# Side-chain swaps in a minibinder against a DUF192 domain-containing protein

The target was a DUF192 domain-containing protein from Rhodobacter.

Target sequence: MRRGLGLTALALWAGAASGADCDRPGLAAALQEQGPAVLCIAGAKGPVRLSVEIADTEAERERGLMGRRDLPPGTGMIFIYPTPRRVAFWMHDTPLPLDMLFIEAGGGIETLHENARPFDDTPIWSAGPVRYVLEIAGGQAAALGLRPGQRVLPLD

Starting binder sequence: MTKKEQYKKAKKALKKFLKQEIKDNGLEGNEEKRDKLETKVQIPLFEVAKELLDVRQVDLDLDD

A model of the two together, with the target as the first chain:
């Protein structure tokens, strides 16, 4: 009946900052309100909260973060595909170094490509079918302790 | 027809070709070989997109 079990788990992580707001409406609610989505990743140091722009149409995904010169810590872009598929990304017209997280339909991080170089047209492939790709500023995955096998929530 | 429209037509034709090749070679139950074949098809499509379009990513969507 009580909310204590969730609070008890957070108390075990008192050594890390516990400011993550993972109880907020997820991706579906953000799409309806056309605002940034709040994502959480269950990292080694506890939940990591990200505020992400959404690329959900073909045109939005094709543009991505081209021309973007600033992507503050704790922000990013989530690319959403209607069904799992293999994808390839490159740094076309992209001056900002990026970390790319390739995410399976269940929310698991399949692979992670760190510090994609600005303007590098070398393709970066997903290892298999993915439903989502998350892009954050280069170096943020290492700083936040993000690794393959961790889970991104909520994505339903 | 614009370059983007030409690309979409080529992608659609290539998807149909790929689906037929999977069927003709009996690969419906062989995920590894399907993935390899799909990747081989997607590489030329990616190179066309890279040369002709102003885009960050491509995918091979086998759904209609």
């Amino acid at each position: 009946m009580r909310r204590g079990l969730g609070l008890t788990a957070l108390a075990l992580w008192a050594g890390a900052a516990s400011g993550a707001d993972c109880d907020r409406p997820g991706l579906a609610a953000a799409l309806q309100e056309q605002g940034p989505a709040v994502l959480c990743i269950a990292g080694a140091k506890g939940p990591v909260r990200l505020s992400v722009e959404i690329a959900d149409t073909e045109a939005e995904r094709e543009r991505g973060l081209m021309g973007r010169r600033d992507l503050p810590p704790g922000t990013g872009m989530i690319f959403i595909y209607p069904t799992p598929r293999r994808v390839a990304f490159w740094m076309h017209d992209t001056p900002l170094p990026l970390d790319m997280l390739f995410i399976e339909a269940g929310g698991g991080i399949e692979t992670l490509h760190e510090n994609a170089r600005p303007f590098d047209d070398t393709p970066i492939w997903s290892a298999g079918p993915v439903r989502y790709v998350l892009e954050i500023a280069g170096g943020q995955a290492a700083a936040l302790g993000l690794r393959p096998g961790q889970r991104v929530l909520p994505l339903d | 027809m614009t370059k983007k429209e030409q690309y979409k037509k080529a992608k659609k034709a290539l998807k149909k070709f790929l689906k037929q090749e999977i069927k003709d070679n009996g690969l419906e139950g062989n995920e590894e070989k399907r993935d390899k074949l799909e990747t081989k098809v997607q590489i030329p499509l990616f190179e066309v997109a890279k040369e002709l379009l102003d885009v960050r990513q491509v995918d091979l969507d086998l759904d209609d």

All structures and binding changes came from a model's predictions of each variant's interface, not from measurement.

## 1. Candidate R56->I

In the starting design, the binder's loop residue R56 formed backbone hydrogen bonds with target E62 and W90, lay against R63 and M66, and made a salt bridge with E135. In the presence of R56->I, predicted binding to the target appeared diminished. The candidate could not be placed reliably on the target, perhaps because isoleucine lacks the reach and charge to engage E135. The starting design remained the running best.

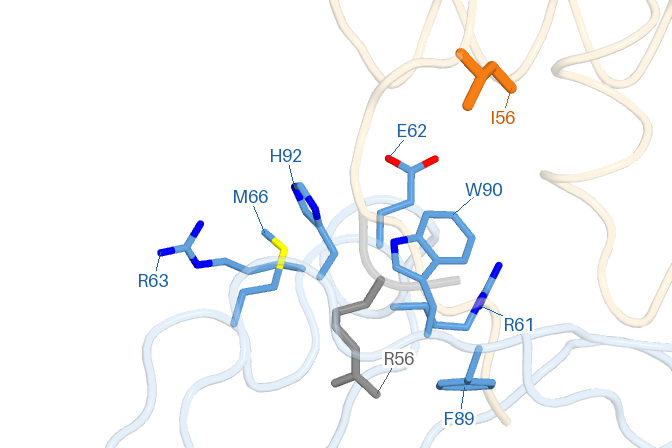
R56->I laid onto the earlier design's pose, with the old side chain gray, the new one orange, and target residues including E62, M66 and W90 blue. Each close-up shows one of several predicted models, with close polar atoms joined by dashes; the description keeps to bonds found in a majority of the models.

## 2. Candidate V55->M

The binder's neighboring V55 rested against target E62 and W90, with a backbone hydrogen bond to the latter. Against the target, V55->M made for a worse predicted binder and was dropped. No dependable bound arrangement emerged. A long, flexible methionine may fit this site less well than a compact, branched side chain.

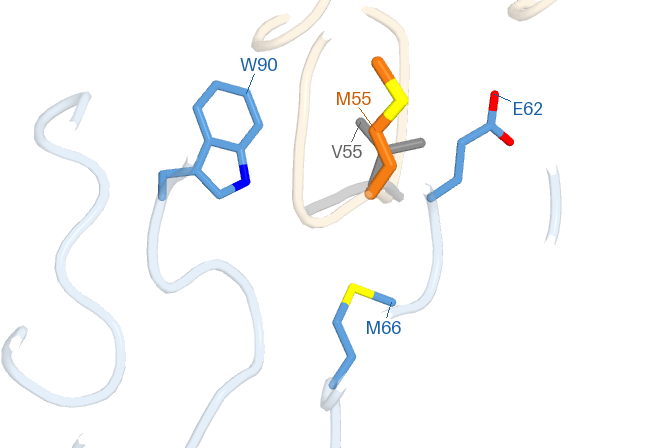
V55->M with target E62, M66 and W90.

## 3. Candidate I43->L

I43, in the binder's second helix, touched target W125. The I43->L mutant was expected to bind the target about as well as the running best, so isoleucine stayed. Leucine met the same tryptophan, suggesting that either isomer can supply the nonpolar contact its ring favors.

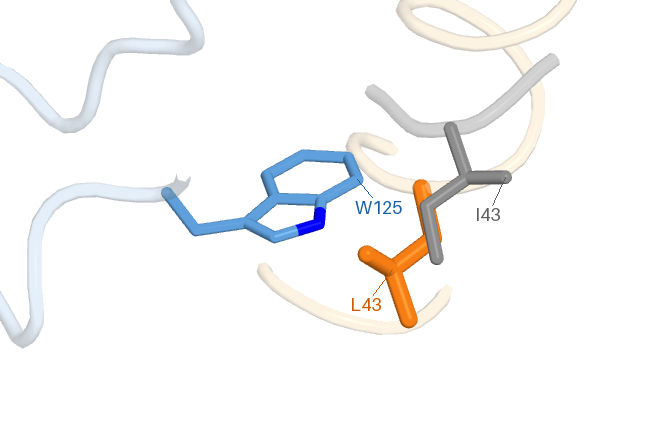
I43->L with target W125.

## 4. Candidate D61->W

D61, in the binder's C-terminal loop, lay against target R85 and formed a salt bridge with it. Predicted affinity following D61->W turned out essentially unchanged, and the swap was not kept. Tryptophan still touched R85, without the charge pairing. Elsewhere, binder K50 gained a hydrogen bond to the backbone of target D121, while binder K8 lost its salt bridge to target E58. The charge at position 61 seemed dispensable, although these changes may have offset one another.

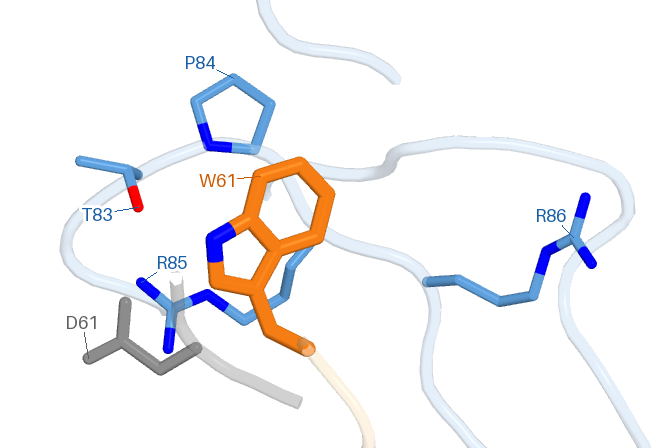
D61->W with target T83, P84, R85 and R86.

## 5. Candidate Q42->F

Q42, in the binder's second helix, contacted target R86 and W125. Our calculations indicated that Q42->F favored complex formation with the target, and this candidate became the running best. The phenylalanine had no persistent contact with the target, so direct interactions did not explain the gain.

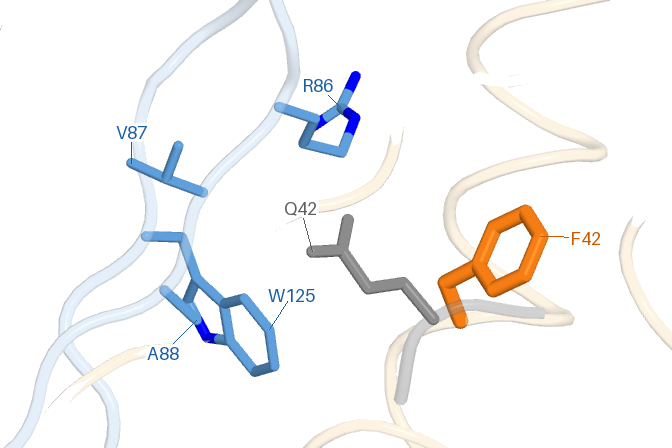
Q42->F with target R86, V87, A88 and W125.

## 6. Candidate F42->E

The binder's new F42, which had no regular partner on the target, was next exchanged for glutamate. In the presence of F42->E, modelled binding appeared diminished, and phenylalanine was retained. Glutamate touched target R86 and W125 and formed a salt bridge with R86, but binder L60 lost its backbone hydrogen bond to that arginine. The added charge pair may have come at the expense of strand pairing.

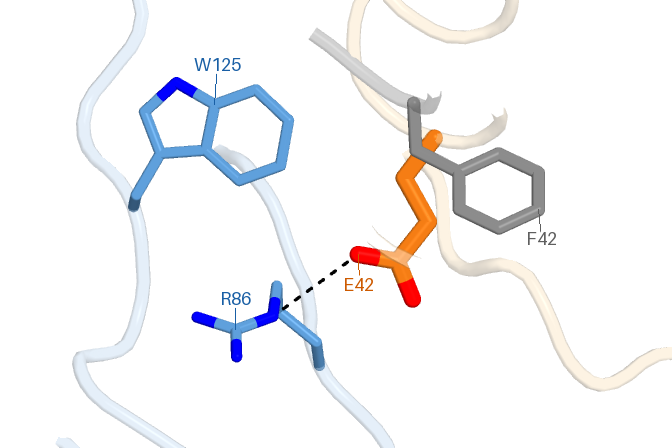
F42->E with target R86 and W125.

## 7. Candidate R56->W

In the running best, binder R56 held its original contacts, including the salt bridge to target E135, and also hydrogen-bonded to target T94. R56->W made for a far worse predicted binder and was discarded. The complex had no reliable geometry. A rigid, uncharged indole probably cannot follow the path by which the slender arginine reaches its polar partners.

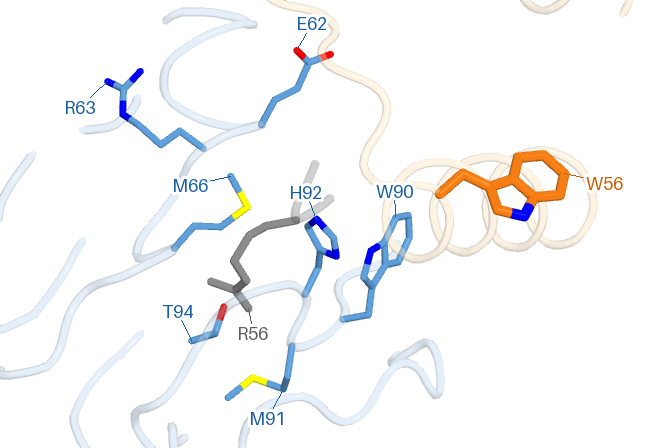
R56->W laid onto the earlier design's pose, with target residues including E62, M66, W90 and T94.

## 8. Candidate R56->M

Methionine then replaced the same binder arginine, which lay along target R63 and M66 and bonded to T94 and E135. The R56->M mutant was expected to bind far less avidly than the running best, which stood. Its position on the target was again uncertain. Since methionine mimics arginine's flexible stalk, the missing ingredient was probably the charged, hydrogen-bonding guanidinium group.

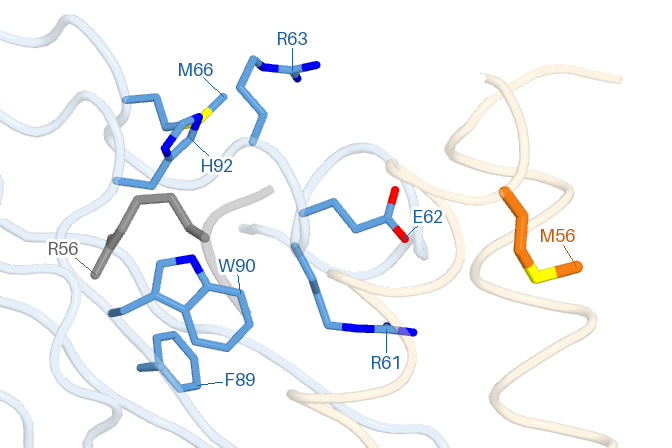
R56->M laid onto the earlier design's pose, with target residues including E62, R63, M66 and W90.

## 9. Candidate V55->I

Binder V55, against target E62 and W90, was enlarged by a single carbon. Computed affinity following V55->I turned out higher, and the swap joined Q42->F in the running best. Isoleucine kept the contact with E62 but not those with W90. Binder D35 and E38 engaged target R86, whereas binder F46 left target A88, binder D61 lost a hydrogen bond to target T83, and binder E51 approached the like-charged target D121. These mixed changes gave no clear explanation, though isoleucine may help by adding nonpolar surface while preserving valine's beta branching.

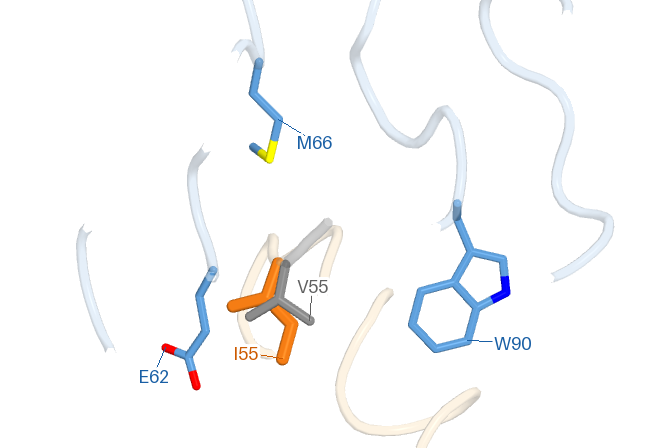
V55->I with target E62, M66 and W90.

## 10. Candidate D61->S

The binder's loop residue D61 still formed its salt bridge with target R85. Our calculations indicated that D61->S favored complex formation, and it was carried forward. Serine stayed against R85 without that bridge. Binder K8, K50 and I55 gained contacts with target E58, P123 and W90, respectively, while binder D35 and E38 released target R86. A small polar residue may have let the loop settle more comfortably, though the contacts did not establish this.

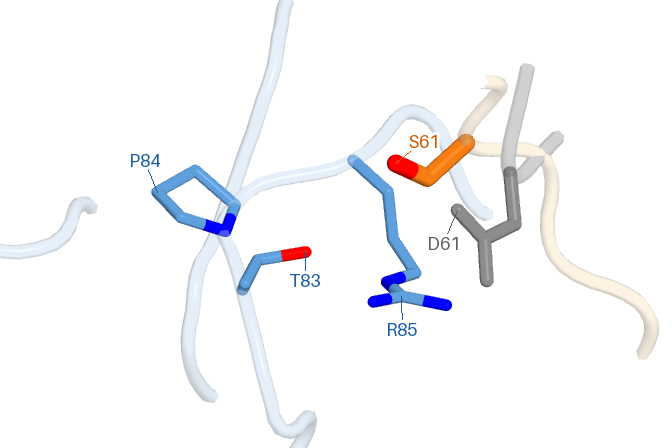
D61->S with target T83, P84 and R85.

## 11. Candidate T39->W

T39, in the binder's second helix, had initially hydrogen-bonded to target R86 but by now made no lasting contact. In the presence of T39->W, predicted binding appeared enhanced, giving a new running best. Tryptophan reached target R86 and W125, and its broad ring plausibly suits both a cationic and an aromatic neighbor. Binder D35 and E38 formed salt bridges with R86, and binder F42 settled against it too. This cluster apparently outweighed the loss of binder K8's contacts with target E58 and binder K50's hydrogen bond to target D121.

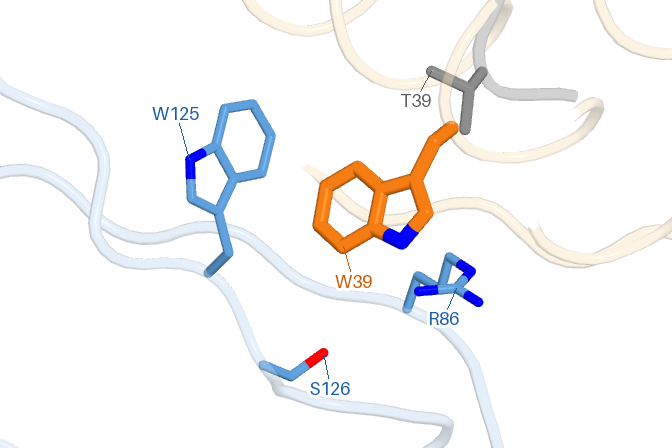
T39->W with target R86, W125 and S126.

## 12. Candidate E38->Q

E38, on the same binder helix, formed a salt bridge with target R86. Against the target, E38->Q made for a worse binder in the calculations and was set aside. Glutamine found no stable partner, and binder F42 lost contact with target R86, V87 and A88. Because glutamine is close to glutamate in size, the negative charge was probably what helped hold the helix there.

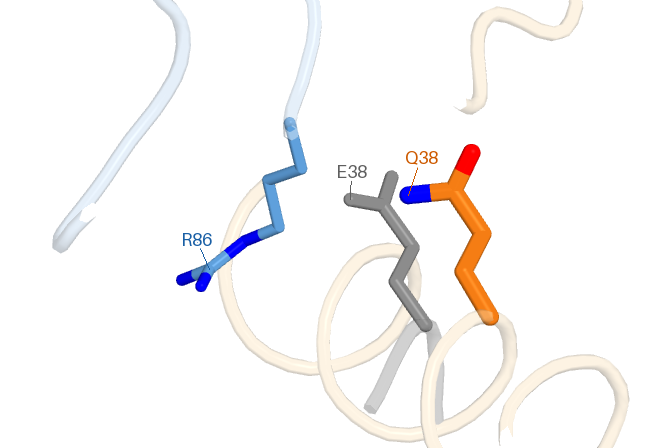
E38->Q with target R86.

## 13. Candidate Y7->F

Y7, in the binder's first helix, only grazed target E62. The Y7->F mutant was predicted to bind far less avidly than the running best, so tyrosine stayed. Phenylalanine made no consistent target contact. Binder K8 regained target E58, but binder F42 withdrew from target R86, V87 and A88. The local contacts did not explain so large a loss; the hydroxyl might support the binder's own structure.

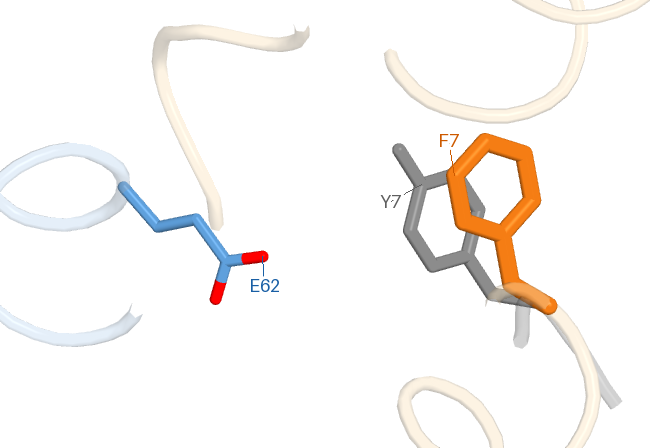
Y7->F with target E62.

## 14. Candidate I55->N

Binder I55 now touched target E62 and W90 and made a backbone hydrogen bond to W90. Predicted affinity following I55->N turned out much lower, and the swap was rejected. Asparagine kept the E62 contact and the hydrogen bond but no longer nestled against the tryptophan, suggesting that a polar amide is a poor substitute for hydrocarbon here. Binder F46 and L60 gained contacts, but binder E38 lost its bridge to target R86, and binder F42 left target V87 and A88.

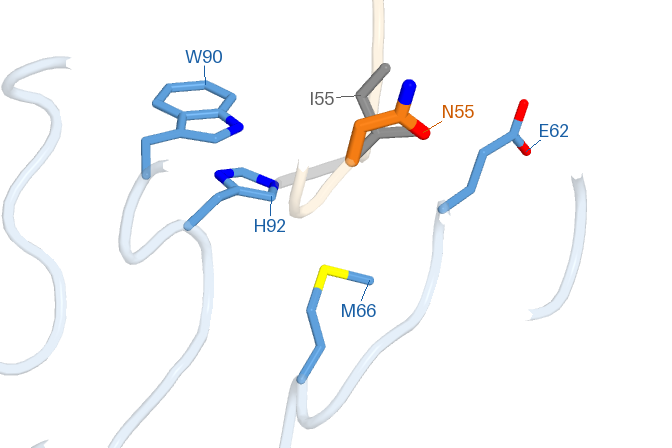
I55->N with target E62, M66, W90 and H92.

## 15. Candidate I55->V

The next swap restored the binder's original valine beside target E62 and W90. Our calculations indicated that I55->V disfavored complex formation, so isoleucine remained. Valine touched both residues but lacked the backbone hydrogen bond, and binder V58 and D59 lost contact with target W90 and V87, respectively. Isoleucine had now been preferred in two backgrounds, possibly because its extra bulk helps seat the loop and adjoining strand.

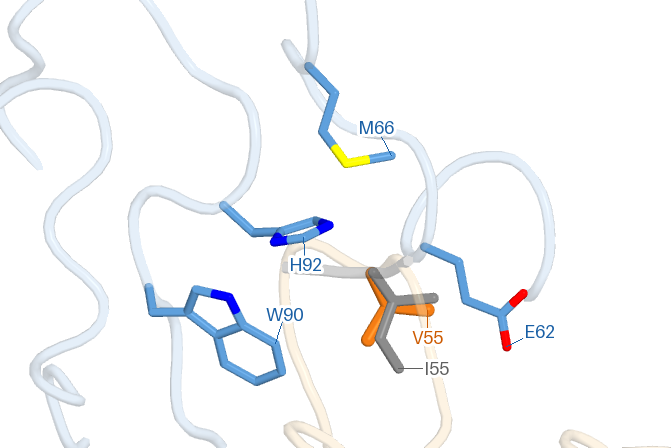
I55->V with target E62, M66, W90 and H92.

## 16. Candidate S61->V

The binder's loop residue S61 rested against target R85. In the presence of S61->V, modelled binding appeared greatly diminished, and serine was kept. Valine still touched R85, and binder K8 regained its bridge to target E58, but binder F42 lost target R86 and W125, and binder Q57 no longer lay against target Y81. Since tryptophan had been tolerated here in an earlier background, size was an unlikely cause. Valine's beta branching may instead have constrained the loop.

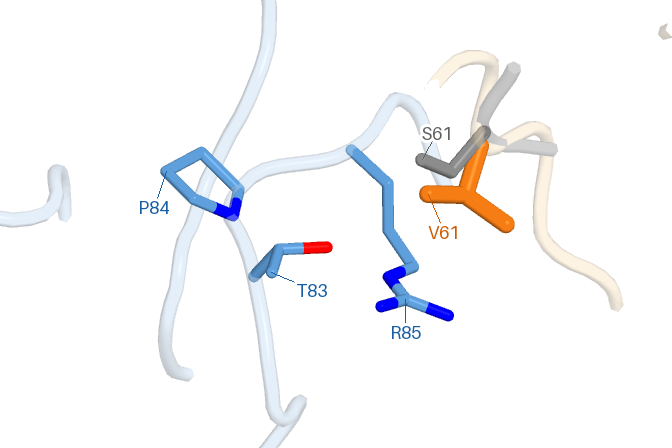
S61->V with target T83, P84 and R85.

## 17. Candidate I55->K

Lysine was placed where binder I55 met the acidic E62 and aromatic W90 of the target. I55->K made for a far worse predicted binder and went no further. No trustworthy bound structure was obtained. Any attraction to E62 apparently could not replace the fit of a branched nonpolar side chain.

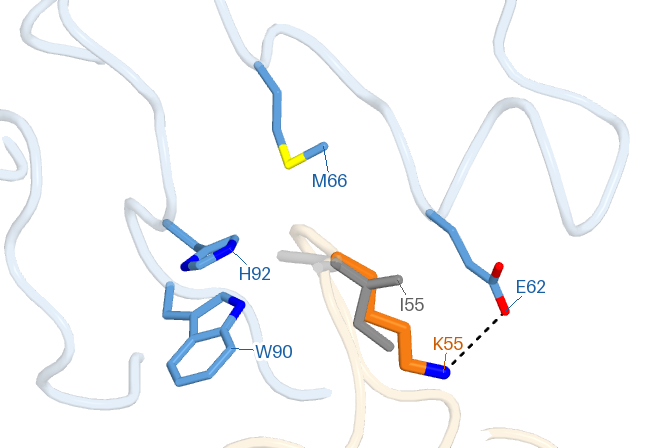
I55->K with target E62, M66, W90 and H92.

## 18. Candidate L60->D

L60, in the binder's strand, shared a backbone hydrogen bond with target R86. The L60->D mutant was expected to bind much less avidly than the running best and was not adopted. Aspartate kept that bond and added further contacts with R86, including a salt bridge. Despite other gains at binder K8, K50 and R56, binder F42 lost target R86, V87 and A88. As with F42->E, a new charge pair with R86 may have disturbed more valuable interactions nearby.

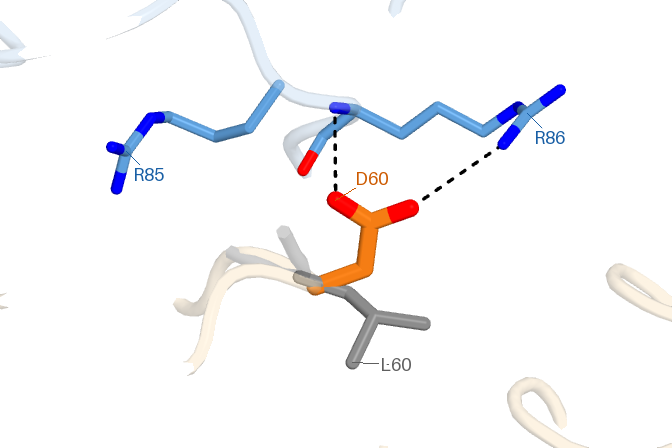
L60->D with target R85 and R86.

## 19. Candidate V58->Y

V58, in the same binder strand, paired with the backbone of target A88 and leaned against target W90. Computed affinity following V58->Y turned out far lower, leaving the running best in place. Tyrosine preserved both interactions, but binder E38 lost its bridge to target R86, and binder F46 took the place of F42 against target A88. The larger ring may have crowded the binder's second helix.

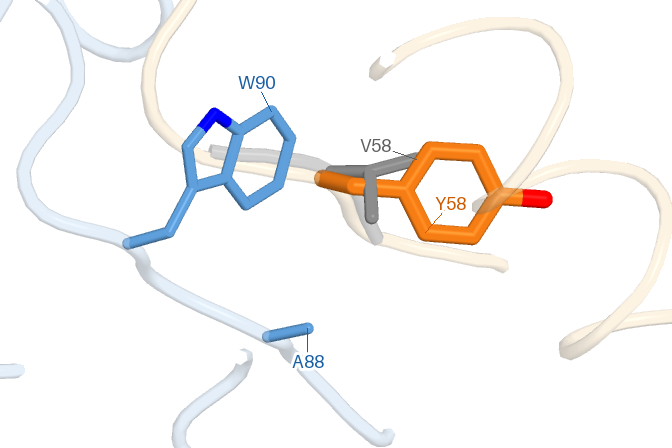
V58->Y with target A88 and W90.

## The resulting design and the target's preferences

The best design overall was candidate 11, which combined T39->W, Q42->F, V55->I and D61->S. It was predicted to bind far better than the starting design, with a confidently modelled interface.

Final binder sequence: MTKKEQYKKAKKALKKFLKQEIKDNGLEGNEEKRDKLEWKVFIPLFEVAKELLDIRQVDLSLDD

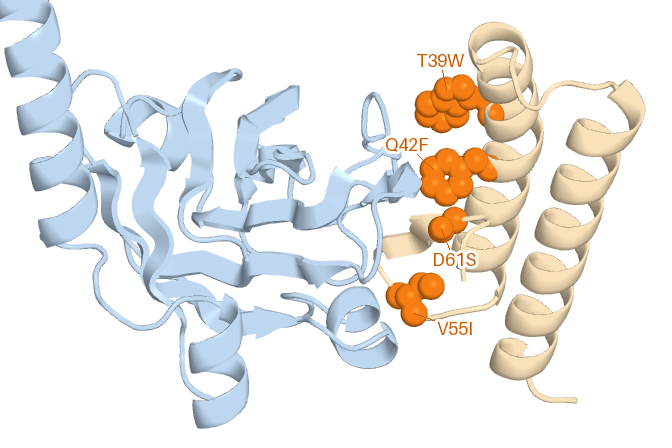
The whole final complex, with the target pale blue, the binder pale orange and the side chains that differ from the start as orange spheres.

The predictions favored a binder whose loop and strand pair with the target's backbone, through binder R56, V58 and L60. Position 56 called for arginine, reaching target T94 and E135, and position 55 for a beta-branched nonpolar residue against target E62 and W90, preferably isoleucine. Compact valine was preferred at binder position 58, leucine at 60, and small, polar serine at 61 beside target R85.

On the binder's second helix, the predictions favored aromatic residues at 39 and 42 around target R86 and W125, supported by a negative charge at 38 and either isoleucine or leucine at 43. In the first helix they favored keeping Y7, despite its marginal contact.

The binder changes to avoid, according to the predictions, were nonpolar replacements for R56, polar or long unbranched residues at 55, a bulky ring at 58, and valine at 61. Acidic residues at 42 or 60 also lowered predicted binding, even though each formed a new salt bridge with target R86.